Scientist: One aspartate stands out at this site, reaching from a target helix to hydrogen-bond with the binder's backbone. It belongs to a DUF4276 domain-containing protein from Fibrobacter, and the binder is a 78-residue minibinder.

Target sequence: MGKTKKVILFIVEGITDKTALGTVLDTILSNEKIHFAITEGDITTKDDVNASNVIRRINEIVKSTQERYHFKASDLLEVVHLIDTDGAFIPDAAVINNPDAAHVQYTLQNIQTNDVEKIVERNQKKQSLVKLLRSKTEINKKPYKMFYFSRNQEHVLHNEAKELTTSEKNALADQFDDLYGDAPEAFLEFIKSKNFAVPGDYAETWNFIENGTHSLERWSNFHLYFE

Starting binder: MVNLEELEDKEYVGFAQMKKILKSLKTAEELLDLYRQIKDIVRKRGPSEYYDDPRDQIEREYRKRFGKDVEEIYRLTQ

Predicted complex (target, then binder):
């Protein structure tokens, strides 16, 4: 860093999330005193992540990013963590056995799989991690806040509920970046859209997504970051 | 022609600034020149996420405009 600026760090799940949001978030957040940084961190979906180690895993991502961006811990202002819900909060009974499913299949009402026990266990682990992380206001004495895209980021940003190939995800992310990257006011209007922005305060939006089949439906609480 | 080492913040080119730079460039050769500048900076200063992000943005823009994959960029900027 040639000039010491403070850093706002976003952790997203994958490269297409970074492609879709990186430019518009930089446009909104960066100025003479603040750098916007964004990194990938697959935390809530990893098999070896659990409630006893998730804070350490987040700290490892932050430290790795500090090293790669060459900023000091004292320069970090906050960590913003964006996750997909992936239907993790549906009742176990809505995980439906389908012996012919080669891949996990999502509808607005259920998850279909050839291994119900595996998906129920995946969901239960994600529920535990979200319960811990949604209550955190700090990690390693730095402000931390988690927000969701339901069922995933592509569903919210592009109104596309279908399973997408990597090529399709890349194309949609490019289109979103072209549309909003230098249009922050239009993006802010979009992210607050009543079509998917859950009303209420932070706790209310999490209670909402954890109920019924909402974690399979098109919802987000990311708009609360900009209030 | 844009010179990345002459920008005010020589060690950081953010997503928004890079998007503006890319919008100002019209030809494949202009994009390849920018890509070569990043490779030269990495050779001189070592790797950093500050250079990976803009490199990825150039690769994405080249594919979008000219229908060419990253292997062509590698070949043309050796």
């Amino acid at each position: 860093m040639g000039k010491t600026k403070k850093v706002i760090l976003f952790i997203v799940e994958g490269i297409t999330d970074k492609t879709a949001l990186g430019t518009v978030l930089d446009t909104i957040l960066s100025n003479e005193k603040i750098h916007f940084a964004i990194t990938e961190g697959d935390i809530t979906t990893k098999d070896d992540v659990n409630a006893s180690n998730v804070i350490r895993r987040i700290n490892e991502i932050v430290k790795s990013t500090q090293e790669r961006y060459h900023f000091k811990a004292s320069d970090l202002l906050e960590v913003v963590h964006l996750i997909d819900t992936d239907g993790a909060f549906i009742p176990d009974a809505a995980v439906i056995n389908n012996p012919d499913a080669a891949h996990v299949q999502y509808t607005l009402q259920n998850i279909q799989t050839n291994d119900v026990e595996k998906i129920v266990e995946r969901n239960q682990k994600k529920q535990s991690l979200v319960k811990l992380l949604r209550s955190k206001t700090e990690i390693n004495k730095k402000p931390y806040k988690m927000f969701y895209f339901s069922r995933n980021q592509e569903h919210v940003l592009h109104n596309e509920a279908k399973e997408l190939t990597t090529s399709e995800k890349n194309a949609l992310a490019d289109q979103f970046d072209d549309l909003y990257g230098d249009a922050p006011e239009a993006f802010l209007e979009f992210i607050k859209s009543k079509n998917f922005a859950v009303p209420g305060d932070y706790a209310e939006t999490w209670n909402f997504i954890e109920n019924g089949t909402h974690s399979l439906e098109r919802w987000s609480n990311f708009h609360l970051y900009f209030e | 022609m844009v010179n990345l080492e002459e920008l005010e913040d020589k060690e950081y080119v953010g997503f928004a600034q890079m998007k503006k730079i890319l919008k100002s460039l019209k030809t494949a050769e202009e994009l390849l020149d920018l890509y070569r500048q990043i490779k030269d900076i990495v050779r001189k200063r070592g790797p950093s996420e500050y250079y990976d992000d803009p490199r990825d943005q150039i690769e994405r823009e080249y594919r979008k405009r000219f229908g060419k994959d990253v292997e062509e960029i590698y070949r043309l900027t050796q």

Colleague: That is the target's D26, which meets binder helix 2. Binder helix 4 runs past the target's K18, R68 and Y69, and both helices reach an acidic stretch from D174 to D182. Every structure and binding outcome here is computed, not measured.

Scientist: Take the binder mutant E49G/D56N. In helix 4, E49 forms salt bridges with the target's K18 and R68 and rests against Y69, while N56 replaces an aspartate with no steady contact. Is that tolerated without loss of affinity?

Colleague: Yes, predicted affinity even improves greatly, and this becomes the working design. G49 keeps a backbone hydrogen bond to R68. The binder's D52 now pairs with R68, D53 packs against Y69, and P47 bonds through the backbone to H70. Removing the side chain may let the helix settle closer, though both swaps could contribute.

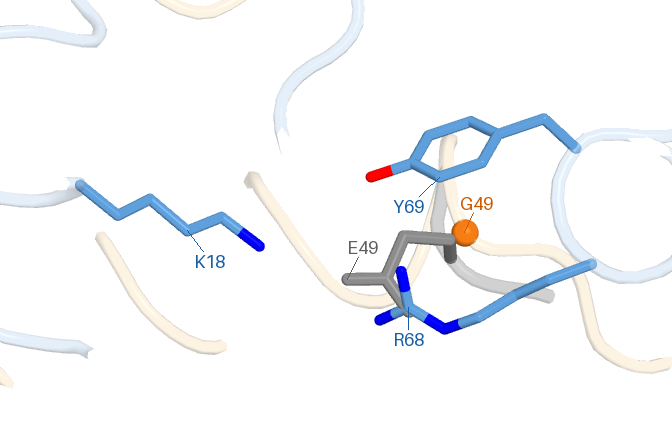
E49G beside the target's K18, R68 and Y69, with the old side chain gray, the new one orange and target residues blue. Only one of the repeated predictions is pictured each time, with dashes for its possible hydrogen bonds; some don't hold up in repeat predictions, and the text doesn't count them.

Scientist: In S48L/D53E, loop residue S48 starts out bonded to the target's R68 backbone, and D53 to K18 and Y69. Does this mutant retain less affinity?

Colleague: Yes, it is predicted to retain less. L48 leans on H70 but has no hydroxyl to bond with. E53 keeps the K18 salt bridge and loses Y69, suggesting that aspartate's shorter reach suits both partners.

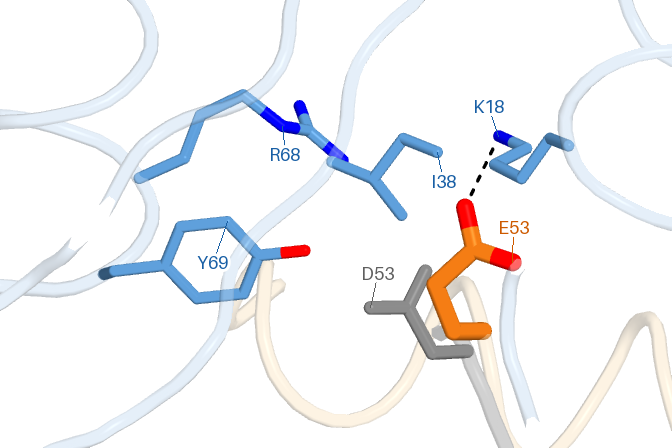
D53E with the target's K18, R68 and Y69.

Scientist: K10N/Y12S/F15S/D53I changes two residues grazing the target's H35, that same D53, and F15, which nestles among the target's K18, G22, T23, D26, F36 and I38. In what direction, if any, would binding move?

Colleague: Sharply downward in the prediction, with no reliable bound arrangement. Losing a packed ring and a salt bridge together could explain it, but the four swaps can't be separated.

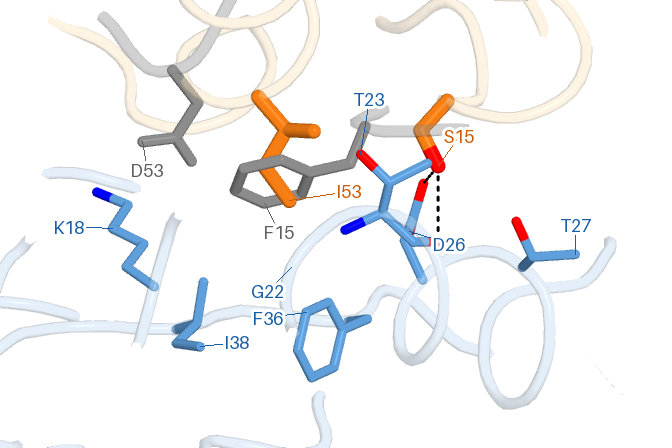
F15S and D53I with the target's K18, G22, D26 and F36.

Scientist: D40E/G49E/Q57M/L76K restores glutamate where G49 bonds to the target's R68 backbone. Q57 skims T23, and D40 and L76 have no lasting contact. Does it raise, lower or preserve binding?

Colleague: It lowers modelled binding. E49 regains its salt bridges, but the contacts that P47, D52 and D53 gained alongside glycine disappear. That points to position 49, despite the accompanying swaps: one residue's salt bridges may come at its neighbors' expense.

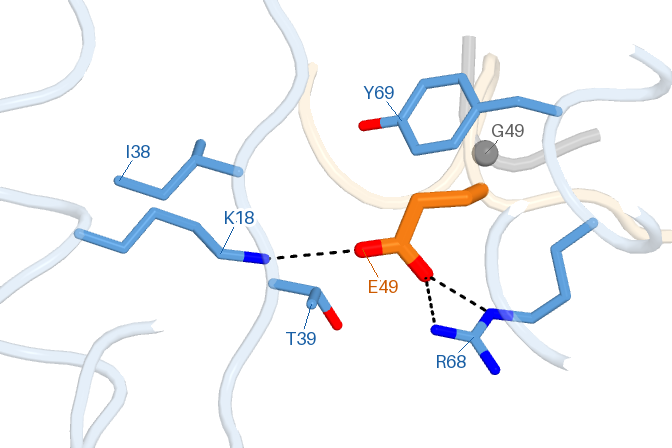
G49E with the target's K18, R68 and Y69.

Scientist: F15Y/A16S adds hydroxyls to the packed F15 ring and to A16, which lies against the target's D26 and T27. Is affinity maintained?

Colleague: No, predicted affinity is lost. S16 adds a hydrogen bond to D26, but Y15 no longer touches K18, and the binder's R60 loses its bonds to N170. The extra bond apparently doesn't make up for the altered fit.

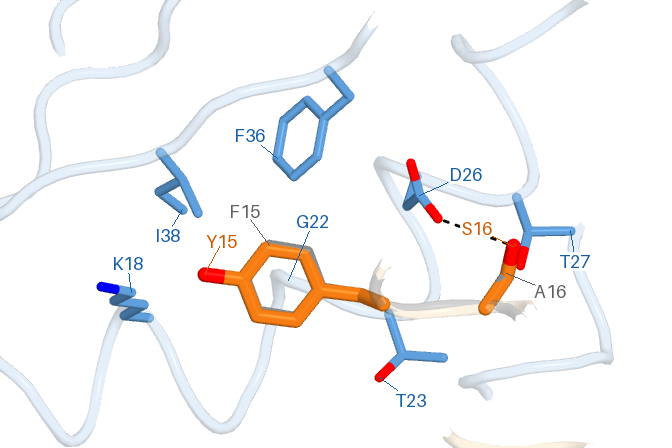
F15Y and A16S with the target's K18, D26, T27 and F36.

Scientist: A16R/S48D puts a positive charge against the target's D26 and a negative one where S48 bonds to R68. Does it retain less affinity?

Colleague: Yes, far less, as computed. R16 forms no salt bridge with D26, D48 only brushes R68 and H70, and the binder's P47 loses its H70 bond. Opposite charges presumably need suitable geometry as well as proximity.

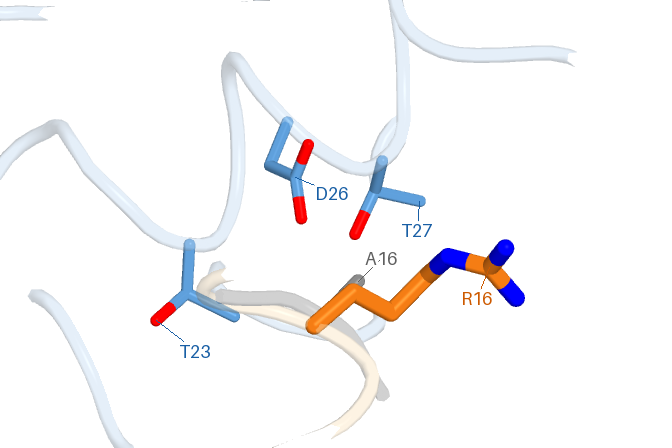
A16R with the target's T23, D26 and T27.

Scientist: Consider K10Q/F15H/K19E/G49D. K10 grazes the target's H35, F15 packs by F36, K19 pairs with D177 and D178, and G49 bonds to R68. Which way would binding go?

Colleague: Steeply downward, by prediction, and no trustworthy complex emerges. Glutamate facing two aspartates probably repels them, though the other swaps may matter too.

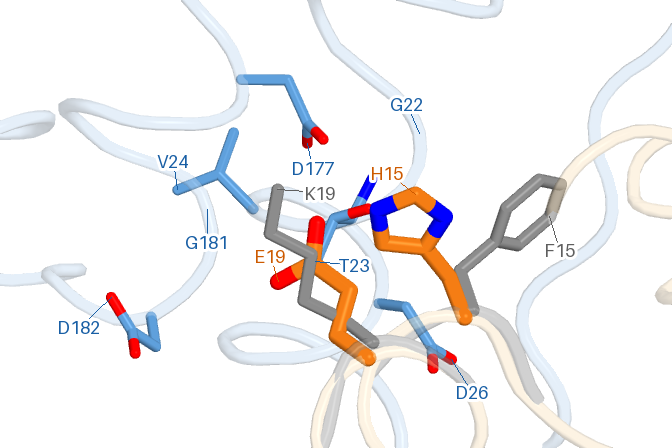
F15H and K19E laid onto the earlier design's pose, near the target's G22, D26 and D177.

Scientist: K19Y/P54K replaces that lysine, which also touches the target's T23, and a helix 4 proline without steady contact. Is binding raised, lowered or preserved?

Colleague: It is predicted to rise, and both swaps enter the working design. Y19 spreads over T23, D177, G181 and D182 and hydrogen-bonds to the D178 backbone, while the binder's K23 shifts from D182 to D178. Broad packing may outweigh exposed salt bridges. K54 makes no steady contact, but removing proline could stabilize the helix.

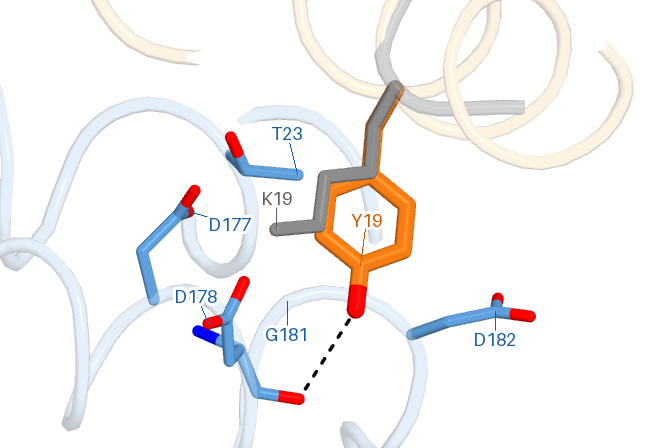
K19Y with the target's T23, D177, D178, G181 and D182.

Scientist: In K23Q/P47N/Y50E/K64E, both lysines pair with the target's D178, P47 bonds to H70, and Y50 rests on Y69. Can affinity survive those swaps?

Colleague: No, expected affinity drops heavily, and the binder finds no convincing placement. Neutralizing one lysine and reversing the other plausibly spoils the match to the acidic stretch, although the swaps at 47 and 50 could share responsibility.

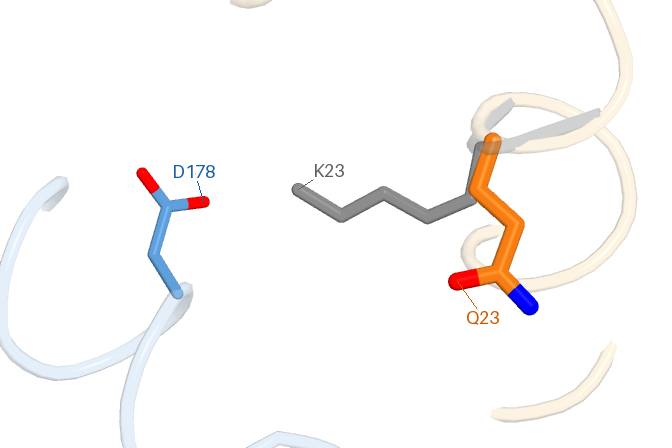
K23Q laid onto the earlier design's pose, near the target's D178.

Scientist: E8L/Q17K/K20N/I73V is peripheral. Q17 just reaches the target's D26, K20 just reaches D182, and the other two lack stable contacts. Does it retain less affinity?

Colleague: No, it holds more in the model, so the working design takes all four. The binder's K23 returns to D182 and K64 packs against D178, while P47 loses its H70 bond. The new residues hardly touch the target, so contacts don't readily explain the gain.

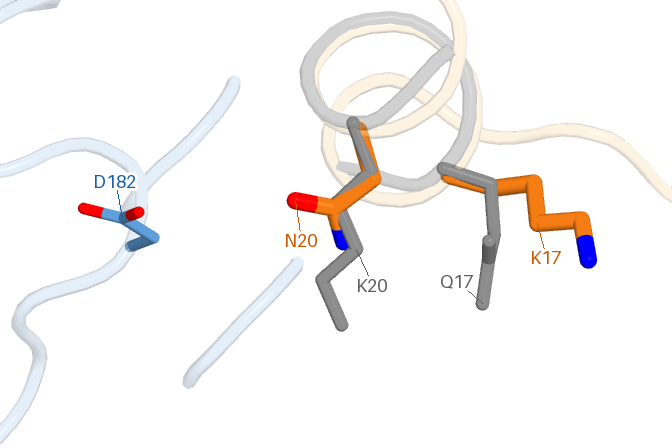
Q17K and K20N with the target's D182.

Scientist: A16N/D53L enlarges the alanine against the target's D26 and T27 and removes the carboxylate linking K18 and Y69. Where does that send binding?

Colleague: Far downward, as predicted, without a dependable docked structure. Leucine can make neither of D53's polar bonds, and asparagine may crowd D26. Either could be responsible.

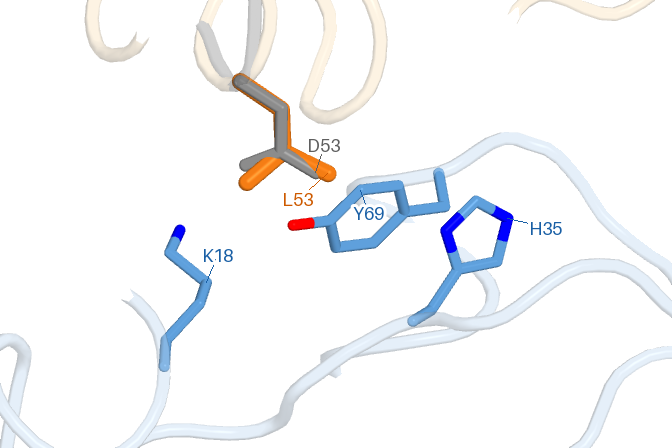
D53L laid onto the earlier design's pose, near the target's K18 and Y69.

Scientist: F15Y/R60E alters the ring by the target's F36 and the arginine that bonds to T19, N170 and D174. Does that raise, lower or preserve binding?

Colleague: It lowers computed binding greatly, and the binder docks differently. Y15 now lies against the target's I8, L29, E32 and L77, and E60 has no steady partner. The earlier F15Y mutant stayed at the site, so I suspect the charge reversal facing D174.

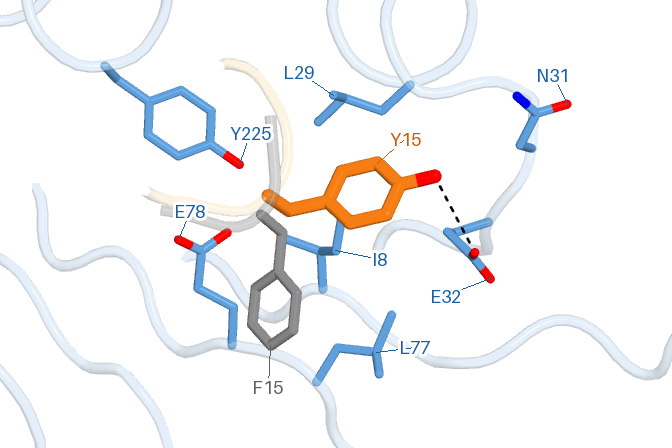
F15Y with the old binder laid onto the new pose, near the target's I8, L29, E32 and L77.

Scientist: F15T/Y19F removes the ring touching the target's K18, I34 and F36, plus the hydroxyl of Y19, which bonds to the D178 backbone. Is that tolerated?

Colleague: Yes, with predicted affinity about unchanged, and the working design stays. T15 packs on G22, T23 and D26 and keeps the backbone bond to D26. F19 loses its hydrogen bond but keeps its packing, and the binder's R60 gains a salt bridge to D177. So neither the ring at 15 nor the hydroxyl at 19 seems essential here.

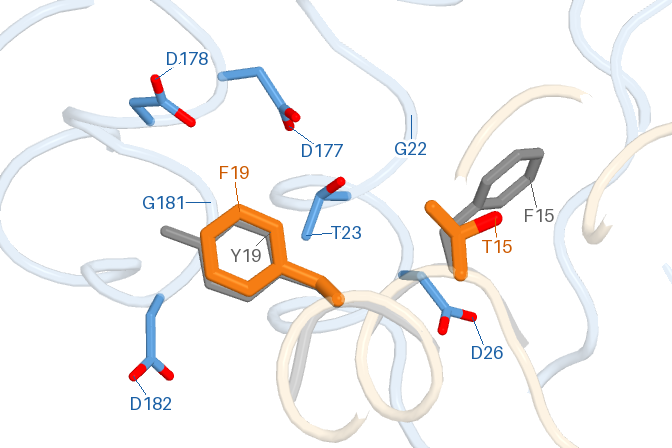
F15T and Y19F with the target's G22, T23, D26, D177 and D178.

Scientist: K17M/Y19H changes a lysine skimming the target's D26 and the tyrosine spanning T23, D177, G181 and D182. Is less affinity retained?

Colleague: Yes, the prediction is for less. M17 still only skims D26, and H19 touches T23 alone. The smaller, more polar ring seems unable to bridge the two parts of the site.

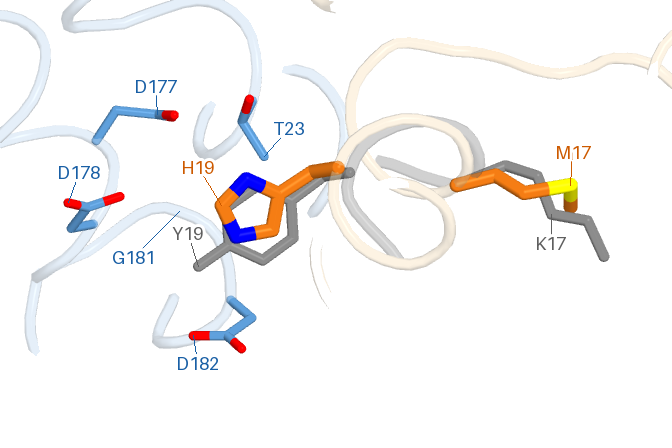
Y19H and K17M with the target's T23, D177, G181 and D182.

Scientist: Y19F/G49S/D53K/N56Q changes that tyrosine, G49 at the target's R68, D53 at K18 and Y69, and N56 at the edge of K18. How would binding move?

Colleague: Strongly downward in the model, with no credible bound position. Y19F was accommodated in another mutant, so lysine facing the target's K18 is a likelier cause, perhaps with crowding at 49.

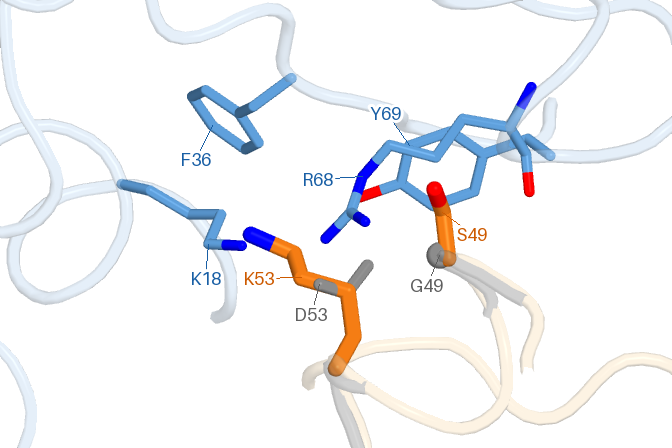
D53K and G49S laid onto the earlier design's pose, near the target's K18, R68 and Y69.

Scientist: In P47A/K64H, P47 by now only grazes the target's H70, and K64 forms a salt bridge with D178. Is binding raised, lowered or preserved?

Colleague: It is lowered considerably, by prediction. H64 touches D174 and hydrogen-bonds to D178, but the salt bridge is gone, and A47 has no steady contact. Histidine, mostly neutral, may be a poor substitute here, and losing proline could loosen the loop.

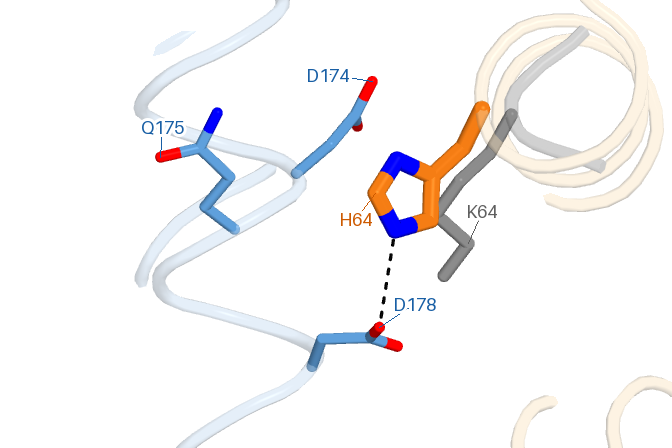
K64H with the target's D174, Q175 and D178.

Scientist: A16V/Y19S/S48L/Q57F changes A16 at the target's D26, Y19 across T23 and D177, and two light contacts, S48 at R68 and H70 and Q57 at T23. Does affinity hold?

Colleague: No, much of the predicted affinity is lost. V16 keeps alanine's contacts and L48 rests on H70, but S19 and F57 hold on to nothing. The missing ring at 19 is the most visible loss, though it isn't isolated.

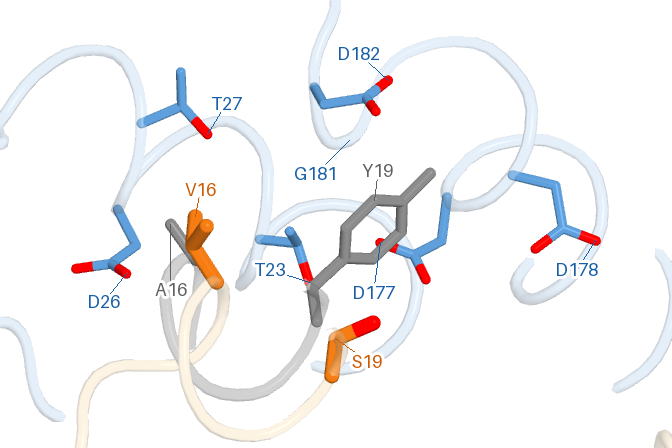
A16V and Y19S with the target's T23, D26, D177 and D182.

Scientist: Y12H/G14N sits in the loop before helix 2, where Y12 lies on the target's K33 and H35 and G14 barely meets D26. Does it retain less affinity?

Colleague: No, it is expected to retain about the same, so neither swap is kept. H12 holds H35 but loses K33, while N14 hydrogen-bonds to D26 and the F36 backbone. Gains and losses may cancel.

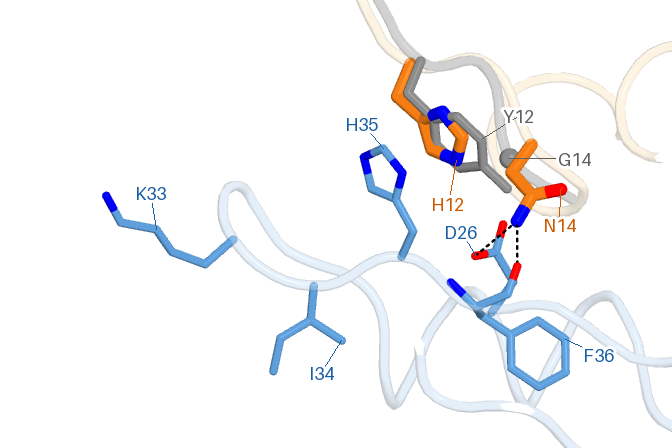
Y12H and G14N with the target's D26, K33, H35 and F36.

Scientist: Which design comes out best overall?

Colleague: The one carrying E8L/Q17K/K19Y/K20N/E49G/P54K/D56N/I73V. Its interface is confidently modelled, and it is predicted to bind far better than the start.

Final binder: MVNLEELLDKEYVGFAKMYNILKSLKTAEELLDLYRQIKDIVRKRGPSGYYDDKRNQIEREYRKRFGKDVEEVYRLTQ

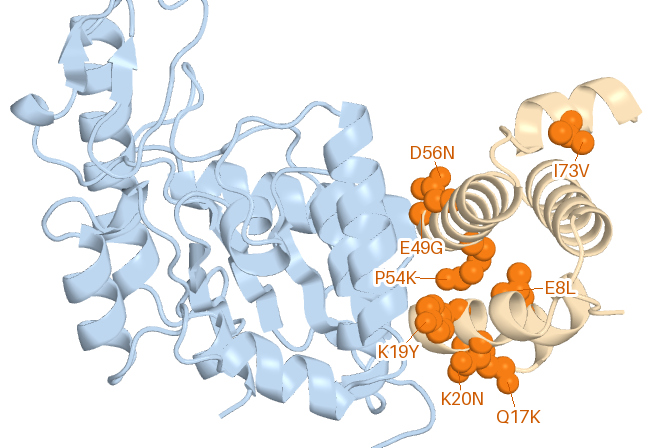
The whole final complex, with the target pale blue, the binder pale orange and side chains that differ from the start as orange spheres.

Scientist: So what does this target want from a binder?

Colleague: In helix 2, the predictions favor backbone bonds from positions 15 and 16 to the target's D26, with alanine at 16. Phenylalanine suits 15, though threonine does about as well alongside F19. Position 19 wants a large aromatic ring spanning the target's T23 and D177 to D182.

In helix 4, they favor glycine at 49, with D52 pairing with the target's R68 and D53 holding K18 and Y69. The binder's K23, R60 and K64 supply positive charge for the target's D182, D174 and D178, respectively.

They disfavor acids facing that acidic stretch, larger residues at 16 or 49, small ones at 19, and replacing D53. Because the swaps came in groups, each preference is an inference from the pattern across mutants.